# Mutational analysis of an antibody Fv against an oxidoreductase dimerisation domain

The target is a pyridine nucleotide-disulphide oxidoreductase dimerisation domain-containing protein from Actinomycetes.

Target sequence: MFTTPELGRVGLSETEALHAGYGIRIATMPVSAIPRARTVGQLDGAWKAVVERGTDRILGAALHGRGSSEVIAVIHMAMLGDVPYQQLRDAVITHPTMAEGLQLLFSDAFLAP

Starting Fv, numbered sequentially along each chain: VH: QVQLVQSGAEVKKPGSSVKVSCKASGGSVIFIFFSWVRQAPGQGLEWMGWILPLLGITNYAQKFQGRVIITADESSNTAYMELNSLKSEDTAVYYCAKITFIADPDRPGGTTRFLGIWGQGTMVTVSS VL: DIVLTQTPLSLPVSLGDQASISCRSSQSLVRFDGNTLLHWYLQKPGQSPKLLIYKVSNRASGVPDRFSGSGSGTDFTLKISRVEAEDLGVYFCSQVGMSLRYTFGAGTKLELK

Co-folded model of the target and the binder:
């Protein structure tokens, strides 16, 4: 069965955030960069997040790939609490960790200055 | 619908600590923002802080910073509030509450948030 | 921090009276997105607080239409067109700020003359 990668989206896109007058930083990461995804052969998709300058809170995210709906729920909870991206990046998530990619996404490797 | 049931009343001496529990039913504790609010006899409501158990993240009101510890335990589906170095002024009913979020379909990215579900309250009396 | 000042602190009424309660904020509560997260709670004797009005003027589920909220910016009002016995108790205005930080007014006790 050939399926289109799932798309999960929450909050503002890059364009919407810019139009609303936010200063932003963009994180973009291919799913293939995640070691766990490479081990199980799930390489399709990309993750993108929009971070507000100054507050470091997450304004939005779009995740393409298998399992994206669970990860988007984690991002959404962080957004509702106005949690700075560093706290989400560094959080100890108490459920099985499809969120390994969040640590990478918000690292210096993928979060643009 | 989530329901919150709190532990029973406590009498404490000054200088001691109290730990109030808040057991959730009808939903997993890890997906709930638990807020704690207290009310001294005949007085108003005072927000103390919240926890998001999913991420282990807390936020405390400045007045209680350093004295309050809010935790949660997934296995028992219970949130806790511990208040240390008790004084007579800490005599109050302590409430746990769930923050309810409502999306605004007419304002993208807009979310209403309020304390929608409250526990029954726990009376803590601090006296010598 | 935002301070909410309620007046009056005690409001004696006869059943059937109109009642009006004021809440004044030390700062504007209008958010970037145009929302004003000013809420009203009612605490009946011996009970936990319950949401009455959210976002200035929206009645919570099950709240009768004799309750109305209004206001903007820093000045807000809760009105009860005809007080009934079940309306007695303490009314609190509340705001919620960044990072879900809550502030309450001191409360207005609605009581029989």
């Amino acid at each position: 069965m050939f399926t289109t990668p799932e798309l999960g989206r929450v909050g503002l896109s890059e364009t919407e955030a810019l139009h609303a007058g936010y200063g932003i930083r963009i994180a973009t990461m291919p799913v293939s960069a995640i070691p766990r995804a490479r081990t199980v052969g799930q390489l399709d998709g990309a993750w993108k997040a929009v971070v507000e300058r100054g507050t470091d809170r997450i304004l939005g995210a779009a995740l393409h790939g298998r399992g994206s709906s669970e990860v988007i729920a984690v991002i959404h909870m962080a957004m509702l609490g106005d949690v700075p991206y560093q706290q989400l990046r560094d959080a100890v998530i108490t459920h099985p960790t499809m969120a390994e990619g969040l640590q990478l996404l918000f690292s210096d490797a993928f979060l643009a200055p | 619908q989530v329901q919150l049931v709190q532990s029973g009343a406590e009498v404490k001496k000054p200088g001691s600590s109290v730990k109030v529990s808040c057991k959730a039913s009808g939903g997993s504790v890890i997906f709930i923002f638990f807020s704690w609010v207290r009310q001294a006899p005949g007085q108003g409501l005072e927000w103390m802080g919240w926890i998001l158990p999913l991420l282990g993240i807390t936020n405390y009101a400045q007045k209680f910073q350093g004295r309050v510890i809010i935790t949660a335990d997934e296995s028992s589906n219970t949130a806790y509030m511990e208040l240390n170095s008790l004084k007579s002024e800490d005599t109050a009913v302590y409430y746990c509450a769930k923050i309810t979020f409502i999306a605004d379909p007419d304002r993208p990215g807009g979310t209403t948030r309020f304390l929608g579900i409250w526990g029954q309250g726990t009376m803590v009396t601090v006296s010598s | 921090d935002i301070v909410l000042t309620q007046t009056p602190l005690s409001l004696p009424v006869s059943l059937g009276d109109q009642a009006s309660i004021s809440c004044r904020s030390s700062q504007s509560l209008v958010r970037f997105d145009g929302n004003t997260l000013l809420h009203w709670y009612l605490q009946k004797p011996g009970q936990s607080p319950k949401l009455l009005i959210y976002k200035v003027s929206n009645r919570a589920s099950g709240v009768p239409d004799r309750f109305s909220g209004s206001g903007s910016g820093t000045d807000f009002t809760l009105k009860i067109s005809r007080v009934e016995a079940e309306d007695l108790g303490v009314y609190f205005c509340s705001q919620v700020g960044m990072s879900l930080r809550y502030t309450f007014g001191a409360g207005t006790k609605l009581e029989l003359k």

All structures and effects described here are computational predictions, and none has been measured in the laboratory.

1. With the starting Fv as template, the first variant carries heavy-chain F101→L/R113→K, both in CDR-H3. F101 packs against target L80, while R113 only grazes target L80 and D82. The result is a large predicted loss, and the template is kept. No reliable binding mode emerges. Leucine may cover L80 less well than an aromatic ring, or lysine may substitute poorly for the broad guanidinium group, but the two effects cannot be separated.

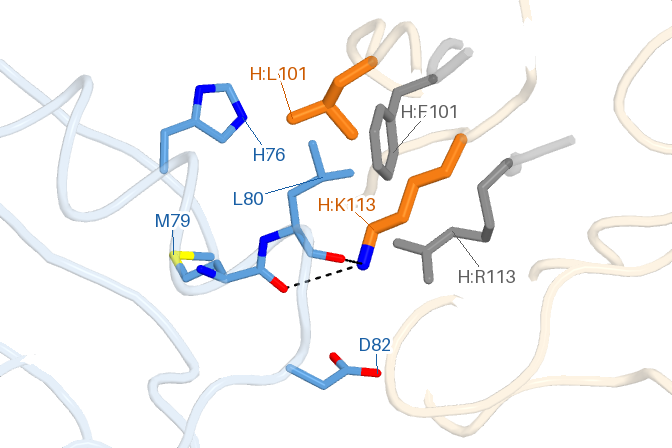
Heavy-chain F101→L/R113→K near target H76, M79, L80 and D82, with old side chains in gray, new ones in orange and target residues in blue. Each close-up shows one of several predicted models, with close polar atoms joined by dashes; the text goes by what most predictions agree on, which may be fewer bonds.

2. Light-chain F32→W/L100→S alters two contacts: F32 in CDR-L1 lies against target Y22, and L100 in CDR-L3 against target G81. The pair is expected to reduce affinity sharply and is discarded. The Fv cannot be placed with confidence. Possibly the larger indole fits badly beside Y22, or serine leaves G81 without its nonpolar cover.

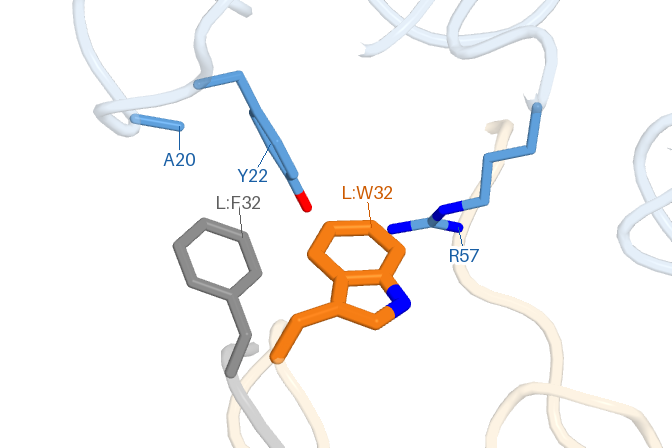
Light-chain F32→W with target A20, Y22 and R57.

3. This variant combines heavy-chain I30→L/F101→W/R113→L. I30, in CDR-H1, has no persistent target contact, whereas F101 rests on target L80 and R113 brushes L80 and D82. A large predicted loss follows, leaving the template unchanged. The binding mode is again unresolved. Both smaller and larger residues at 101 have now accompanied a loss, which could reflect a close fit to L80, although R113 is replaced each time too.

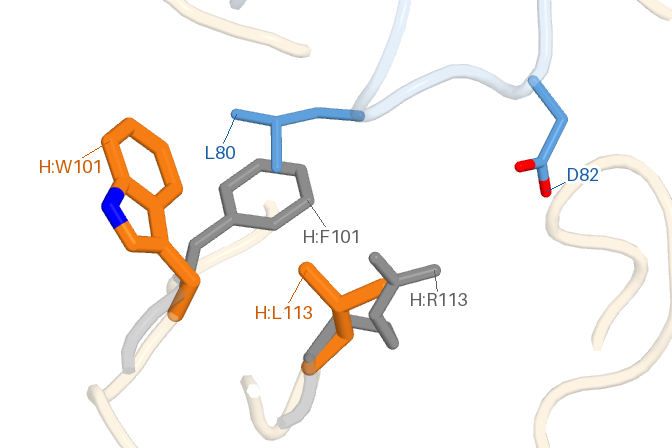
Heavy-chain F101→W/R113→L with target L80 and D82.

4. Heavy-chain I30→D/T111→S replaces I30, which makes no lasting contact, and the CDR-H3 residue T111, which lightly touches target L80. Affinity is expected to fall steeply, so neither mutation is retained. No dependable complex is obtained, and such sparse original contacts do not explain why. An effect on the conformation of the antibody loops is one possibility.

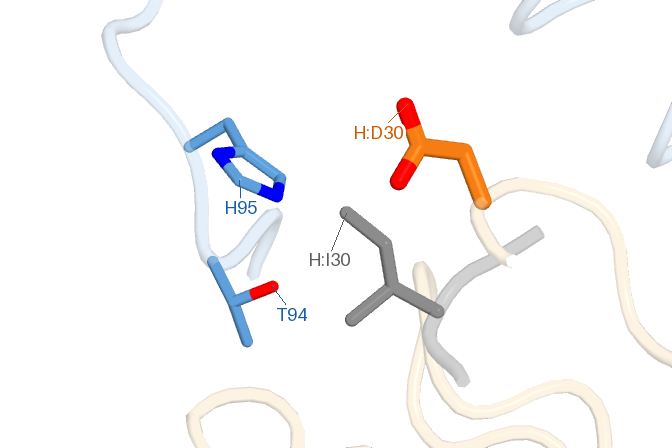
Heavy-chain I30→D with target T94 and H95.

5. In heavy-chain F33→Y/G109→L, the original CDR-H1 phenylalanine packs against target M77, L80 and G81, and the CDR-H3 glycine has no stable contact. The variant gives a predicted gain and becomes the template. Y33 still packs on M77 and G81 and now hydrogen-bonds to the backbone of both, while L109 reaches target L12. Heavy-chain P108 also settles on target G11 and L12, and T111 on L80, although light-chain F32 leaves Y22. The hydroxyl probably adds polar anchoring on the target helix while leucine extends the hydrophobic contact area, but neither mutation can be credited alone.

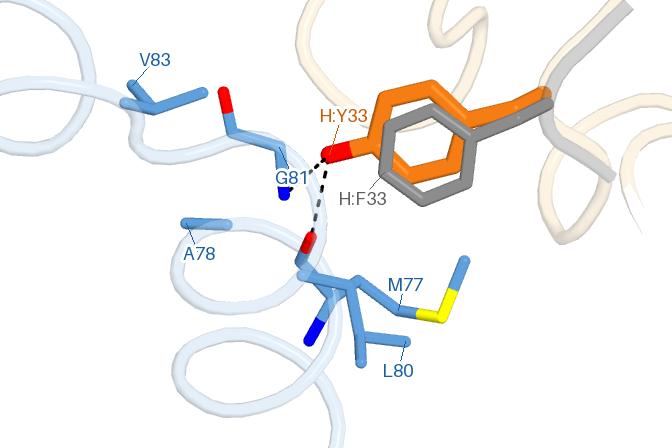
Heavy-chain F33→Y with target M77, A78, L80, G81 and V83.

6. Light-chain S99→N changes a CDR-L3 residue whose backbone hydrogen-bonds to target D82. This mutation is expected to reduce affinity and is not carried forward. The backbone bond survives, and heavy-chain R113 gains a salt bridge to D82, but heavy-chain P108 loses target G11. Asparagine adds no contact of its own here, and the local interactions do not clearly account for the loss.

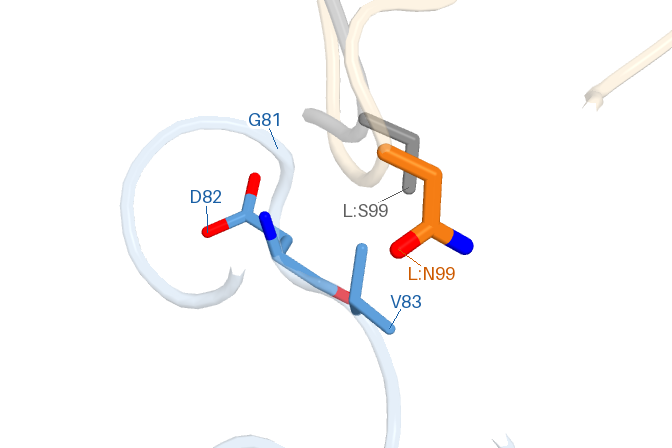
Light-chain S99→N with target G81, D82 and V83.

7. Heavy-chain P108→I exchanges the CDR-H3 proline that lies against target G11 and L12. The outcome is a predicted loss, and proline stays. Isoleucine contacts only L12, and heavy-chain T111 no longer packs on target L80, though light-chain F32 returns to Y22. Because proline restricts the backbone, it may hold this loop in a shape that suits both patches.

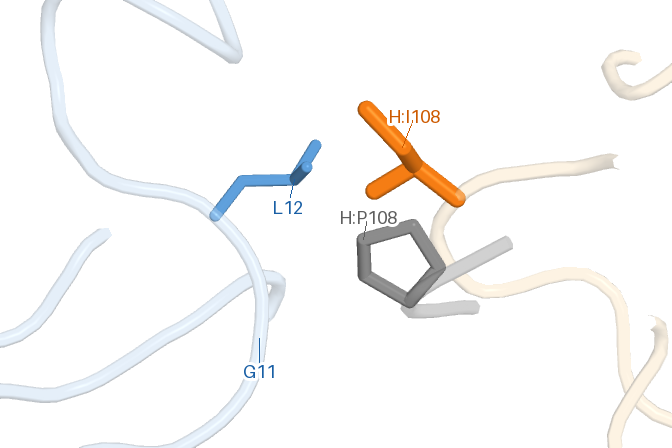
Heavy-chain P108→I with target G11 and L12.

8. Heavy-chain Y33→R/L52→I/F101→V involves all three heavy-chain CDRs. Y33 packs on and hydrogen-bonds to target M77 and G81, L52 in CDR-H2 contacts M77, and F101 contacts L80. Together the mutations are expected to reduce affinity greatly, and the template stands. The model finds no convincing placement. Removing two aromatic rings and introducing a charge beside a largely nonpolar helix surface is a plausible cause, although individual contributions are unknown.

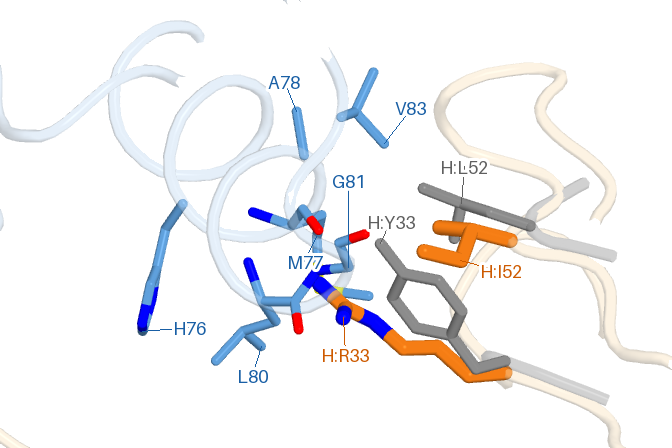
Heavy-chain Y33→R/L52→I with target H76, M77, A78, L80, G81 and V83.

9. Heavy-chain Y33→I/L52→W replaces two residues that share target M77, with Y33 also engaging G81. The predicted loss is large, and the variant is set aside. Its position on the target is uncertain. Isoleucine cannot supply the hydroxyl's hydrogen bonds and tryptophan may crowd M77, suggesting that hydrophobicity alone is insufficient here.

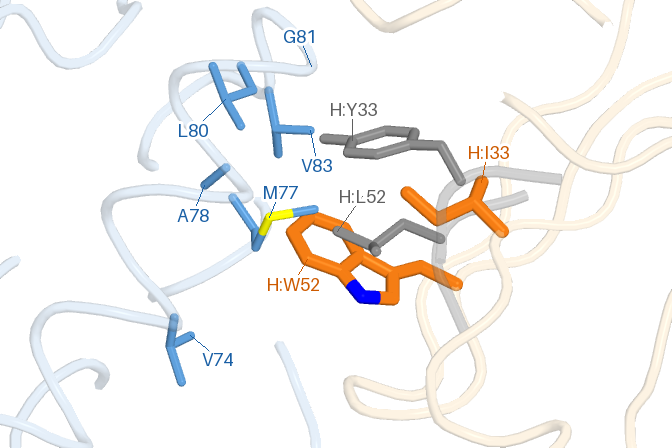
Heavy-chain Y33→I/L52→W with target V74, M77, A78, L80, G81 and V83.

10. Heavy-chain A103→E lengthens a CDR-H3 side chain that has no regular contact with the target. The mutation is expected to enhance affinity and joins the template. E103 hydrogen-bonds to target H76, and heavy-chain R113 forms a salt bridge with target D82. Light-chain F32 gains packing on target Y22 and gives up contact with R57. The benefit probably comes from a carboxylate reaching a histidine inaccessible to alanine. The salt bridge may help, but it also appears in variant 6 without a net gain.

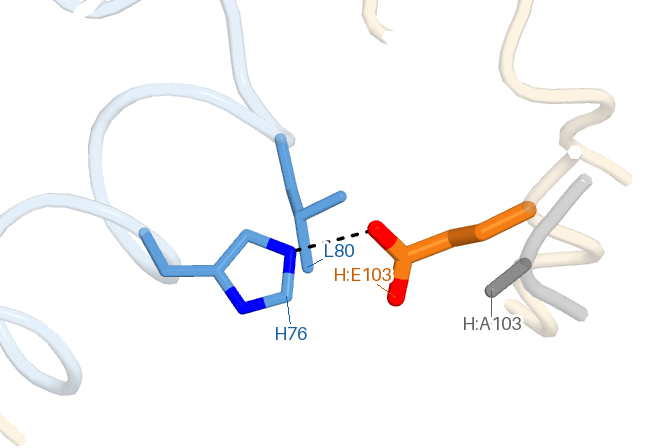
Heavy-chain A103→E with target H76 and L80.

11. This variant joins heavy-chain T100→S with light-chain F32→K/S99→Q. T100, in CDR-H3, makes no consistent contact, F32 packs on target A20 and Y22, and S99 bonds to target D82 through its backbone. A predicted gain results, and all three mutations enter the template. Heavy-chain S100 remains out of contact. K32 keeps the packing on Y22 and hydrogen-bonds to the backbone of target G21. Q99 preserves its backbone bond and adds packing on target D82 and P84, while light-chain M98 gains target T55. Long side chains with polar tips appear to suit these target loops, though no single mutation is isolated.

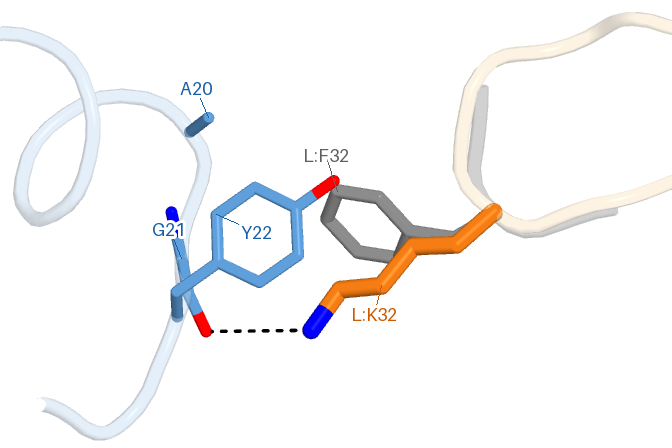
Light-chain F32→K with target A20, G21 and Y22.

12. Heavy-chain T111→V swaps a hydroxyl for a methyl group on a residue that, in this template, just skims target L80. Predicted affinity is essentially unchanged, and threonine is retained. Valine packs on L80, and light-chain R31 and K32 form salt bridges with target D82 and E52, respectively. However, K32 loses its bond to G21, and heavy-chain I57 loses target Q87. The new and lost contacts seem to cancel.

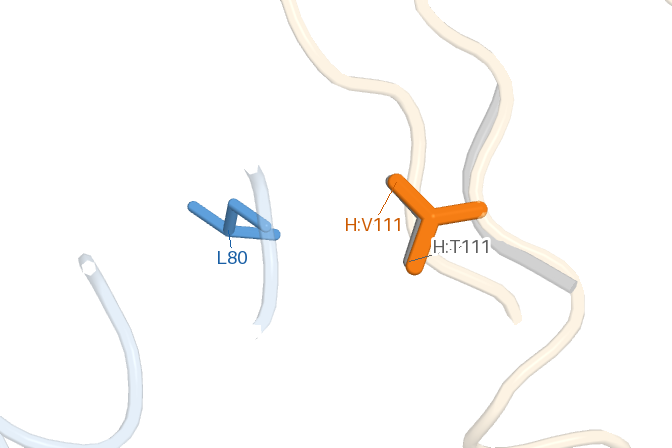
Heavy-chain T111→V with target L80.

13. Heavy-chain F31→N/T111→V is combined with light-chain Q99→N. F31 in CDR-H1 and T111 make only glancing contact with target M77 and L80, respectively, while Q99 bonds to D82 and packs on D82 and P84. No appreciable change in affinity is expected, so the template remains. N31 stays marginal and V111 packs on L80. N99 makes a backbone-to-backbone bond with D82, contacts P84 and hydrogen-bonds to target Q87. In the heavy chain, Y33 and W50 gain target V83 and the T58 backbone bonds to Q87, but Y33 loses its bond to G81 and I57 its packing on Q87. The interface appears rearranged without net benefit.

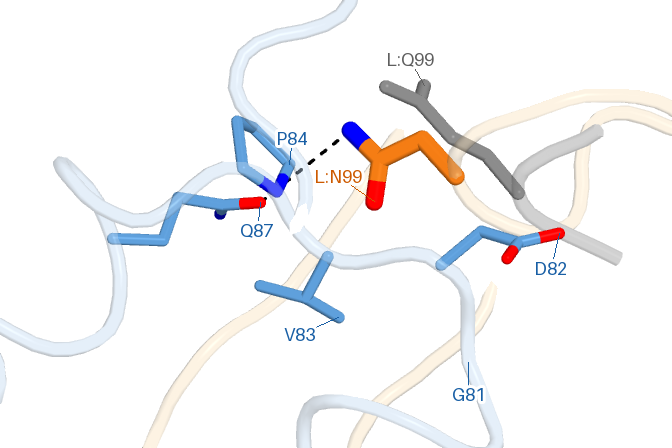
Light-chain Q99→N with target G81, D82, V83, P84 and Q87.

14. Heavy-chain I32→Q places a polar group at a CDR-H1 position with no sustained target contact. The predicted effect is neutral, and the mutation is not adopted. Glutamine only grazes target M77, presumably too lightly to matter.

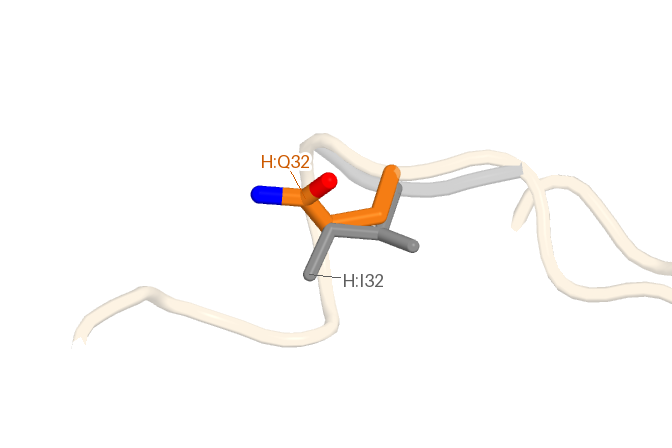
Heavy-chain I32→Q, with no target residue near enough to be drawn.

The best design overall is variant 11, carrying heavy-chain F33→Y/T100→S/A103→E/G109→L and light-chain F32→K/S99→Q. Its interface is modelled with confidence, and it shows a large predicted gain over the starting Fv.

Final sequence: VH: QVQLVQSGAEVKKPGSSVKVSCKASGGSVIFIYFSWVRQAPGQGLEWMGWILPLLGITNYAQKFQGRVIITADESSNTAYMELNSLKSEDTAVYYCAKISFIEDPDRPLGTTRFLGIWGQGTMVTVSS VL: DIVLTQTPLSLPVSLGDQASISCRSSQSLVRKDGNTLLHWYLQKPGQSPKLLIYKVSNRASGVPDRFSGSGSGTDFTLKISRVEAEDLGVYFCSQVGMQLRYTFGAGTKLELK

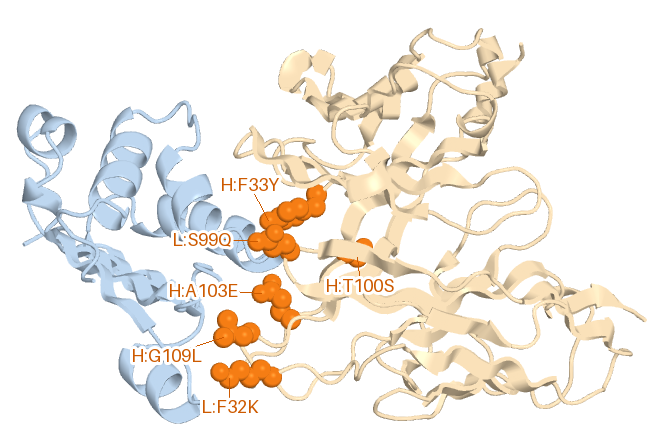
The final complex, with the target in pale blue, the Fv in pale orange and side chains that differ from the start as orange spheres.

The predictions favor a binder that covers the target helix from V74 to G81 with closely fitted hydrophobic groups and well-placed hydrogen bonds. In the heavy chain, this means tyrosine at 33 for the M77 and G81 backbone, leucine at 52 for M77, phenylalanine at 101 for L80, and glutamate at 103 for H76. Heavy-chain L54, L55 and I57, which are never varied, extend the packing over target V74, Q87, L88, A91 and I93. Proline at heavy-chain 108 and leucine at 109 cover target G11, L12, Y22 and L59, while arginine at 113 pairs with D82.

In the light chain, the models favor long polar residues against the target loops: lysine at 32 for G21 and Y22, and glutamine at 99 for D82 and P84. Light-chain M98 and L100 add packing around target D82 and G81. Light-chain R31 lies near the like-charged target R57, a possible liability that remains untested.

The predictions argue against replacing heavy-chain P108 with isoleucine, and against disturbing the aromatic residues at heavy-chain 33 and 101 or their partners L52 and R113, although the evidence for these four comes only from combined mutations. Extra contacts offer no expected benefit when they displace existing ones, and even residues that hardly touch the target cannot be assumed free to change.